Engineer: The target is CB1 cannabinoid receptor-interacting protein 1: MGDIPGLVKISVSLKIQPNDGAVYFKVDGQRFGQNRTIKLLTGAKYKIEVSLRPGTVQATTMGIGGVNVPLEETSRDAQVASYTGIYDTEGVPHTKSGERQPIQVNMEFNDIGVFETVWQVKFYNYHKRDHCQWGNSFGSIEYECKPNETRSLMWINKETFH

The starting nanobody, numbered sequentially, is: QVQLVESGGGLVQPGGSLRLSCAASGSVDFVIYQGWYRQAPGKQRELVAHISSDGNTKYADSVKGRFTISRDNAKNTVYLQMNSLKPEDTAVYYCNEQGRSGYYTSGNTFEIIGSWGQGTQVTVSS

Modelled complex:
């Protein structure tokens, strides 16, 4: 273990399986705080890819909406470490018309604290899968973070959709 | 901008109890999490208790079973109930809040706003 990095960048991408399909968001109006609502299917599997910078940062697991997403390392160098996992939405009920769901997203790391944030999501059932393809596609969500002094929690400075 | 004001600190005997309050004021678009930190003289500021937006809590090992974080959304106030206090709990206690501000539809970046209170002194001595 080296020195604690002063800045940690966490990049998360989602691709719907089996064909690595794009995931979309829509921009909500004032009612939902002008947040971006990520559009997901129930009963689907999403490949999660996580990139951590610098490459000395180590993650073990990820939680999305209460579903455990074990992470497997796919590559690592001095600049970046990469992981994959599967987010399975089997059993997740669809979101009622006119509603949005905040879901917790967390990641655990070796010795630099816990990452925690909230995504606004709308879950669609399968027969409305075409609706999940309307809006803006995105490749990843990037978080700029700083570990706290005792390495128990990472403070988040920015959230950027790419 | 959010302002946080702690209250409820004081001098207490070992084994006693205190309840700290953290009242938030100002504009809060979306709270991600809130927490309590403490700092004793000559030591680093440490996380004591954490409460997420969905109500999940976490505690430092040194306070588990003795301290409870809670939130009253109607009063925009976070509490720390401290029981079975020990001299080692002597510190200045700070509350902290991380919130997301709303952004224009044309922007790709949301700023995360971290706010700290001024602190309240807790002293545990016989």
């Amino acid at each position: 273990m080296g020195d604690i990095p002063g800045l940690v960048k966490i990049s998360v991408s989602l691709k719907i399986q089996p064909n690595d399909g794009a995931v979309y968001f829509k921009v909500d109006g004032q009612r939902f705080g002008q947040n971006r609502t990520i559009k997901l299917l129930t009963g689907a599997k999403y490949k999660i890819e996580v990139s951590l910078r610098p490459g000395t940062v180590q993650a073990t697991t990820m939680g999305i909406g209460g579903v455990n997403v074990p992470l497997e390392e796919t590559s690592r160098d001095a600049q970046v470490a990469s992981y994959t996992g599967i987010y399975d939405t089997e059993g997740v009920p669809h979101t009622k018309s006119g509603e949005r769901q905040p879901i917790q997203v967390n990641m655990e790391f070796n010795d630099i604290g816990v990452f925690e944030t909230v995504w606004q999501v709308k879950f669609y059932n399968y027969h409305k899968r075409d609706h999940c393809q309307w809006g803006n596609s995105f490749g990843s969500i990037e978080y700029e973070c700083k570990p706290n002094e005792t390495r128990s929690l990472m403070w988040i400075n920015k959230e950027t959709f790419h | 901008q959010v302002q946080l004001v702690e209250s409820g600190g004081g001098l207490v005997q070992p084994g006693g109890s205190l309840r700290l309050s953290c009242a938030a004021s100002g504009s809060v678009d979306f709270v991600i999490y809130q927490g309590w930190y403490r700092q004793a003289p000559g030591k680093q500021r440490e996380l004591v208790a954490h409460i997420s937006s969905d109500g999940n809590t976490k505690y430092a090992d040194s306070v588990k079973g003795r301290f409870t974080i809670s939130r009253d959304n109607a009063k925009n106030t976070v509490y720390l109930q401290m029981n079975s206090l020990k001299p080692e709990d002597t510190a200045v206690y700070y509350c902290n809040e991380q919130g997301r501000s709303g952004y224009y539809t044309s922007g790709n970046t949301f700023e995360i706003i971290g706010s700290w209170g001024q602190g309240t002194q807790v002293t545990v001595s016989s």

Analyst: Every structure and outcome here is a computed prediction, with no experiment behind it.

Engineer: In the binder's CDR3, N108 hydrogen-bonds to target R36 and pairs backbones with target F161. Will the target be bound less tightly after N108Y?

Analyst: Yes, far less tightly, by prediction. The candidate has no reliable docked position, so contacts cannot explain why.

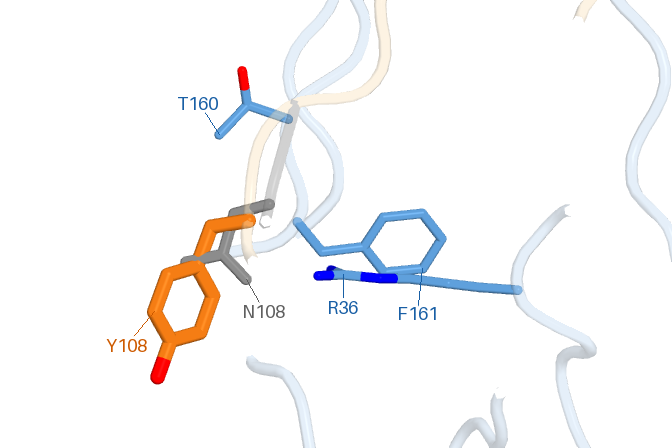
N108Y beside target R36, T160 and F161, with the old side chain gray, the new one orange and target residues blue. Here and below, any dashes link polar atoms that lie close in one sampled model; the description keeps to bonds found in a majority of the models.

Engineer: Y103 in CDR3 only grazes target Q34. Y103D: keep or toss?

Analyst: Either; predicted binding is about the same, so the parent sequence stays. The aspartate makes no lasting contact, suggesting a peripheral position.

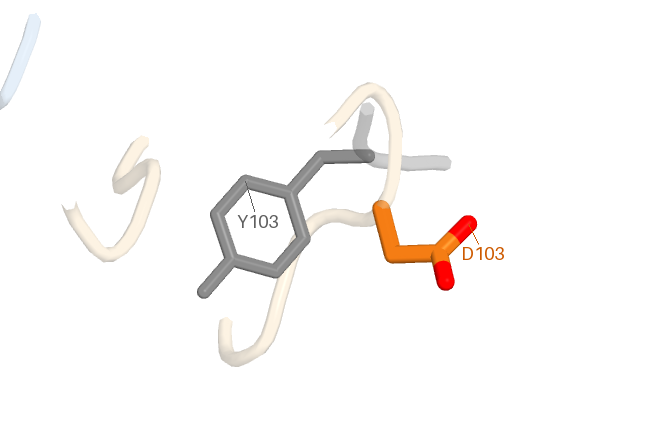
Y103D, with no target residue near enough to draw.

Engineer: In CDR3, Q98 and R100 hydrogen-bond to the target backbone at I156 and V118 respectively, and R100 forms a salt bridge with target E159. Estimate whether Q98L with R100N improves, impairs or maintains binding.

Analyst: It likely impairs it greatly. No dependable pose emerges. Losing those polar links may be responsible, but neither mutation can be blamed alone.

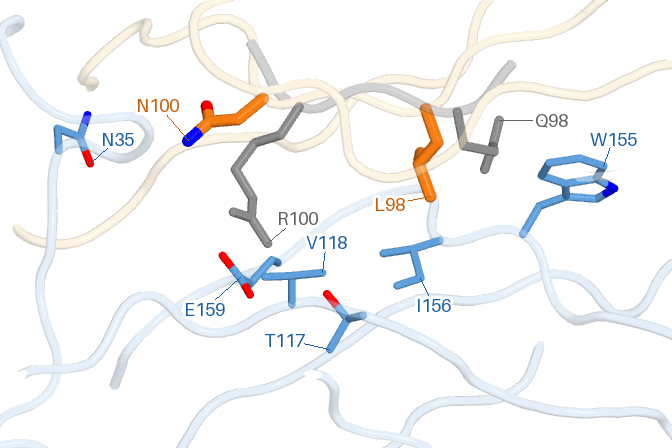
Q98L and R100N near target V118, I156 and E159.

Engineer: F30 in CDR1 rests against target V118. Does F30I favour binding or disfavour it?

Analyst: The prediction favours it, and it joins the parent sequence. Isoleucine contacts both V118 and Q120 on the target, although binder Y37 loses its hydrogen bond to target W155. A smaller, branched hydrophobe may fit these strands better.

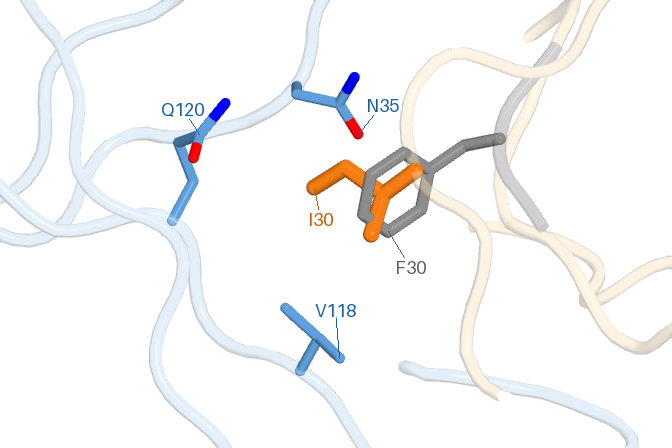
F30I beside target N35, V118 and Q120.

Engineer: Binder R100 now bonds to target N35 as well as V118 and E159. Does R100Y impair binding?

Analyst: No, it improves predicted binding and is carried forward. Tyrosine hydrogen-bonds to target R36, T117 and E159 and lies against R36 and E159. Elsewhere, binder Y104 gains target V27, while binder N108 loses its bond to R36 and binder I112 leaves target N157. A neutral ring with a hydroxyl plausibly suits this mixed-charge patch better than another positive charge.

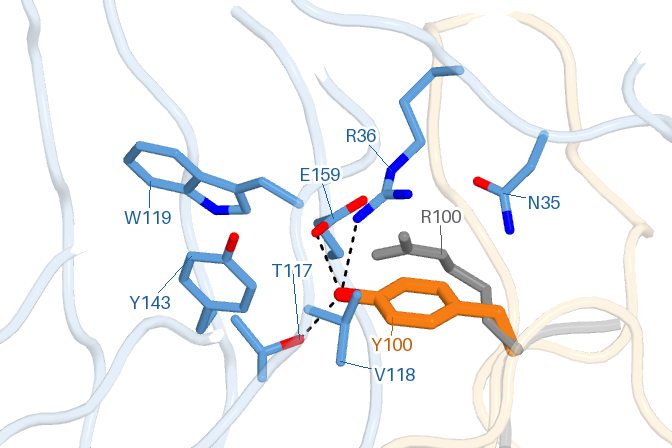
R100Y among target R36, T117, V118 and E159.

Engineer: In CDR3, Q98 now leans on target W155, and I112 on target I156 and K158. Will the target be held less tightly after Q98N with I112G?

Analyst: Yes, binding is expected to be far weaker, with no trustworthy pose. Shortening both side chains probably removes packing, and glycine may loosen the loop, but their effects cannot be separated.

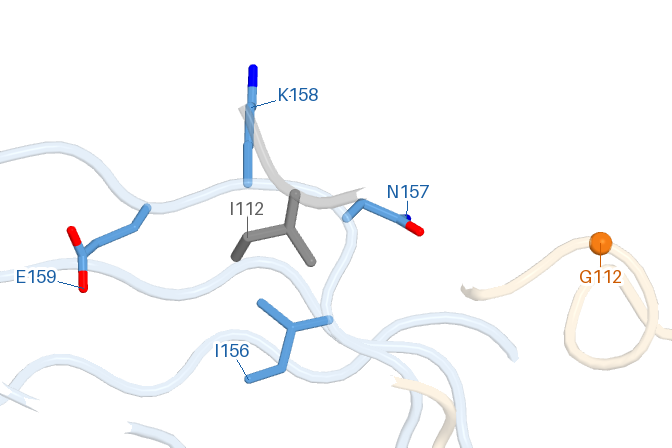
I112G, with the candidate laid onto the parent sequence's pose, near target I156, N157 and K158.

Engineer: Binder N108 touches target F25 and F161. Nearby in CDR3, F110 touches target R36 and F161 and pairs backbones with E159. N108Y with F110Y: keep or toss?

Analyst: Toss; modelled binding worsens sharply. Both backbone pairings survive and Y108 retains the packing, but Y110 shifts to target Q34, and binder Y100 loses R36. That rearrangement may be the cost, though this candidate isolates neither mutation.

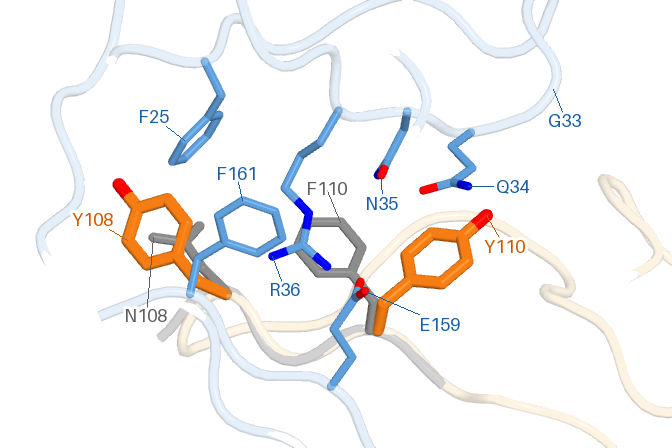
N108Y and F110Y near target F25, Q34, R36 and F161.

Engineer: Estimate what F110Y alone does to binding, starting from the same contacts with target R36, F161 and E159.

Analyst: It likely impairs it severely. Y110 hydrogen-bonds to target N35 and R36 but leaves F161, while binder Y100 again loses R36. The added hydroxyl may disturb a better arrangement, and could account for the previous candidate's drop.

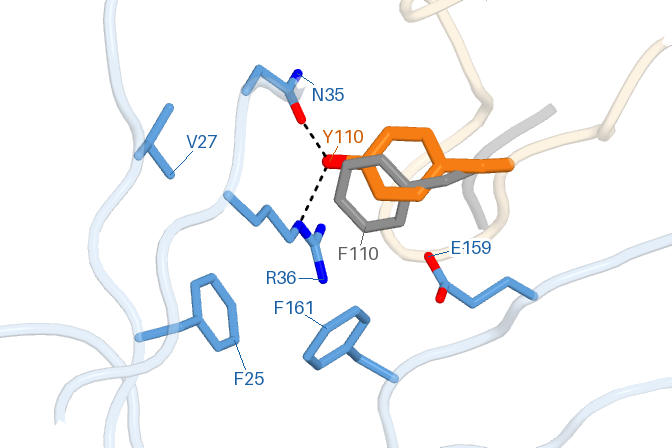
F110Y beside target N35, R36, E159 and F161.

Engineer: Y33 in CDR1 sits against target E116 and L153, and binder N108 against target F25 and F161. Does Y33F with N108Y favour binding or disfavour it?

Analyst: It favours it, as computed, and both enter the parent sequence. F33 adds target W155. Y108 keeps its backbone pairing, contacts target F25 and V27, and hydrogen-bonds to target N136. These gains may outweigh contacts lost with target E149, S152 and Q104. Neither mutation earns sole credit, and since N108Y alone hurts the starting design, its effect seems to depend on the surrounding sequence.

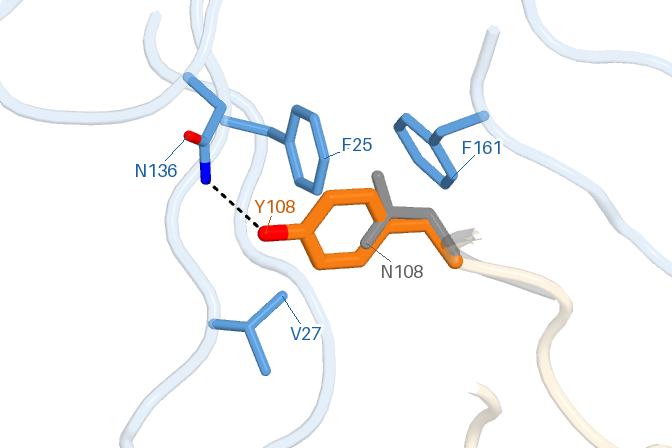
N108Y among target F25, V27, N136 and F161.

Engineer: Binder F110 still lies against target R36 and F161. Does F110Y impair binding in this new parent sequence?

Analyst: Yes, predicted binding is impaired. Tyrosine keeps the same contacts, so they offer no explanation. The cost may be indirect: binder I30 loses target Q120, and binder Y108 its bond to target N136.

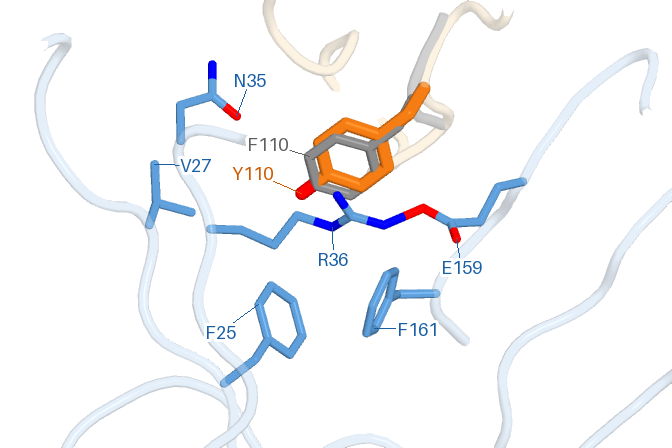
F110Y near target R36, E159 and F161.

Engineer: S53 in CDR2 just brushes target Q104 and V118. Will the target be bound less tightly after S53F?

Analyst: No, about equally tightly in the prediction, so serine stays. The ring reaches target P102 and V118, and its backbone bonds to Q104, but binder I30 loses target Q120. The gains and loss may cancel.

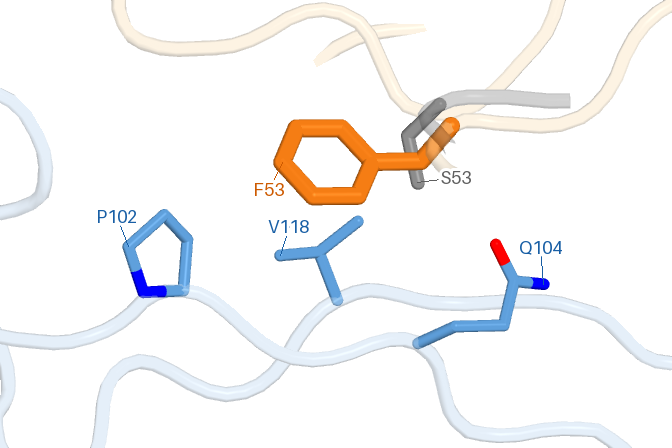
S53F beside target P102, Q104 and V118.

Engineer: Binder Y100 hydrogen-bonds to target R36, T117 and E159, while binder Y108 meets target F25, V27 and N136. Y100F with Y108M: keep or toss?

Analyst: Toss; computed binding is much worse. F100 touches target Q34 and E159 without hydrogen bonds, and M108 touches F25 and F161 but loses V27 and N136. The missing hydroxyls probably matter, in unknown shares.

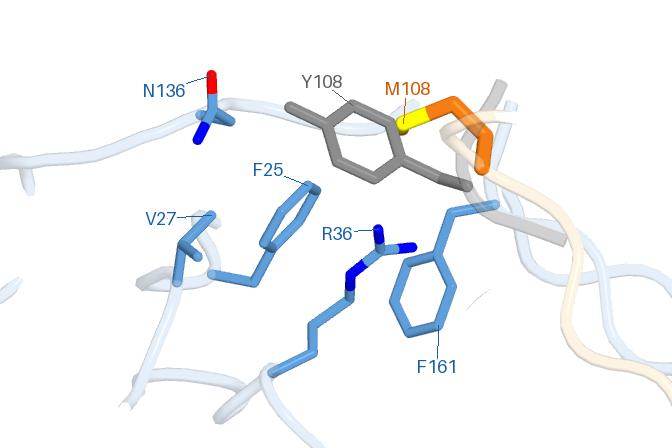
Y108M near target F25, V27, N136 and F161.

Engineer: Estimate the effect of reverting with Y100R, which replaces the ring lying on target R36 and E159.

Analyst: It likely impairs binding greatly. Arginine restores the E159 salt bridge and bonds to target T117 and V118, but loses R36, while binder Y108 loses target V27 and N136. This suggests that the two tyrosines support each other.

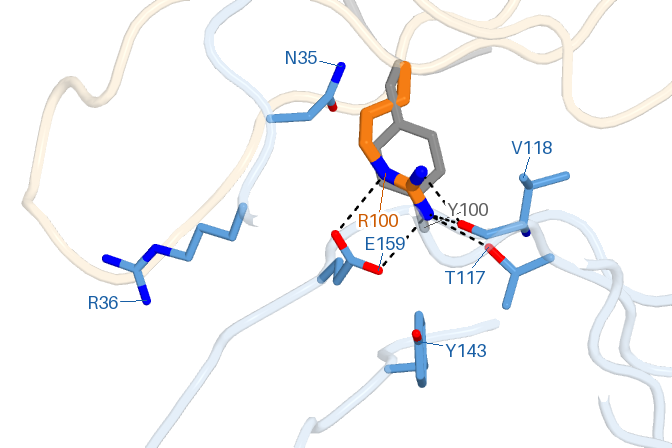
Y100R among target R36, T117, V118 and E159.

Engineer: Does F110M, replacing the binder's ring against target R36 and F161, favour binding or disfavour it?

Analyst: The prediction disfavours it. Methionine keeps only the backbone pairing with target E159, and binder Y100 loses R36. A flexible chain apparently cannot replace the flat ring.

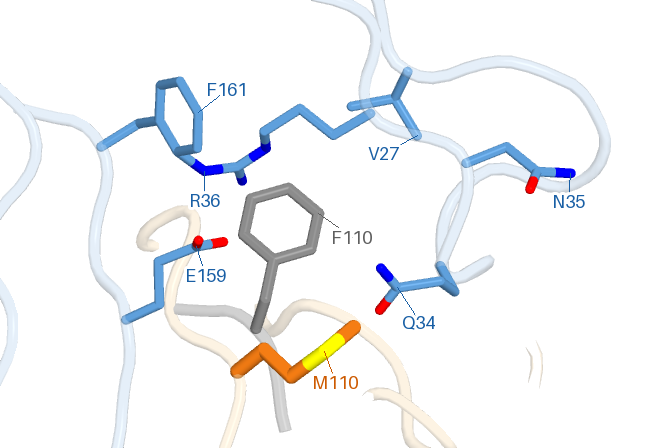
F110M beside target R36, E159 and F161.

Engineer: T109 in CDR3 touches target K158 and hydrogen-bonds to target T160. Does T109S impair binding?

Analyst: No; modelled binding is left essentially intact, and threonine stays. Serine loses K158 but keeps the T160 bond, so the methyl group seems dispensable.

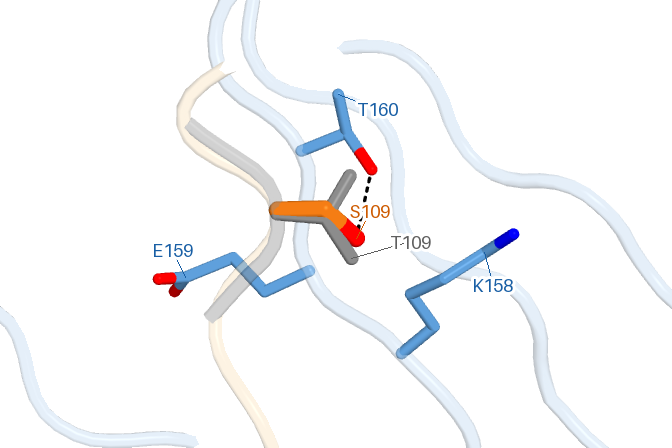
T109S beside target K158, E159 and T160.

Engineer: Which design is best overall?

Analyst: The one carrying F30I, Y33F, R100Y and N108Y, predicted to bind far better than the start: QVQLVESGGGLVQPGGSLRLSCAASGSVDIVIFQGWYRQAPGKQRELVAHISSDGNTKYADSVKGRFTISRDNAKNTVYLQMNSLKPEDTAVYYCNEQGYSGYYTSGYTFEIIGSWGQGTQVTVSS

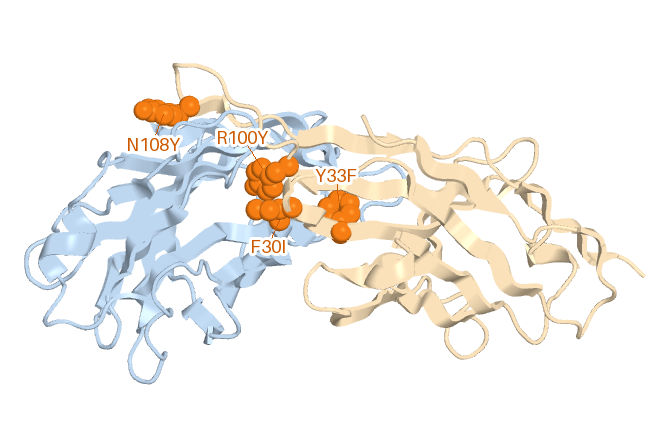
The final complex, with the target pale blue, the binder pale orange and the mutated side chains as orange spheres.

Engineer: What does this target want from a binder?

Analyst: The predictions favour a CDR3 that pairs backbones with target E159 and F161 and presents specific aromatic side chains. Binder position 100 prefers tyrosine, linking target R36, T117 and E159. Position 110 prefers phenylalanine, against target R36 and F161. Tyrosine at 108 reaches target F25, V27 and N136, but is favoured here only alongside binder F33 and Y100.

In CDR1, they favour isoleucine at 30, against target V118 and Q120, with F33 resting on target L153 and W155. Binder positions 53, 103 and 109 tolerate the mutations tried. The predictions argue against tyrosine or methionine at 110, arginine at 100, removing the hydroxyls at 100 and 108 together, and the paired mutations of Q98 with 100 or 112.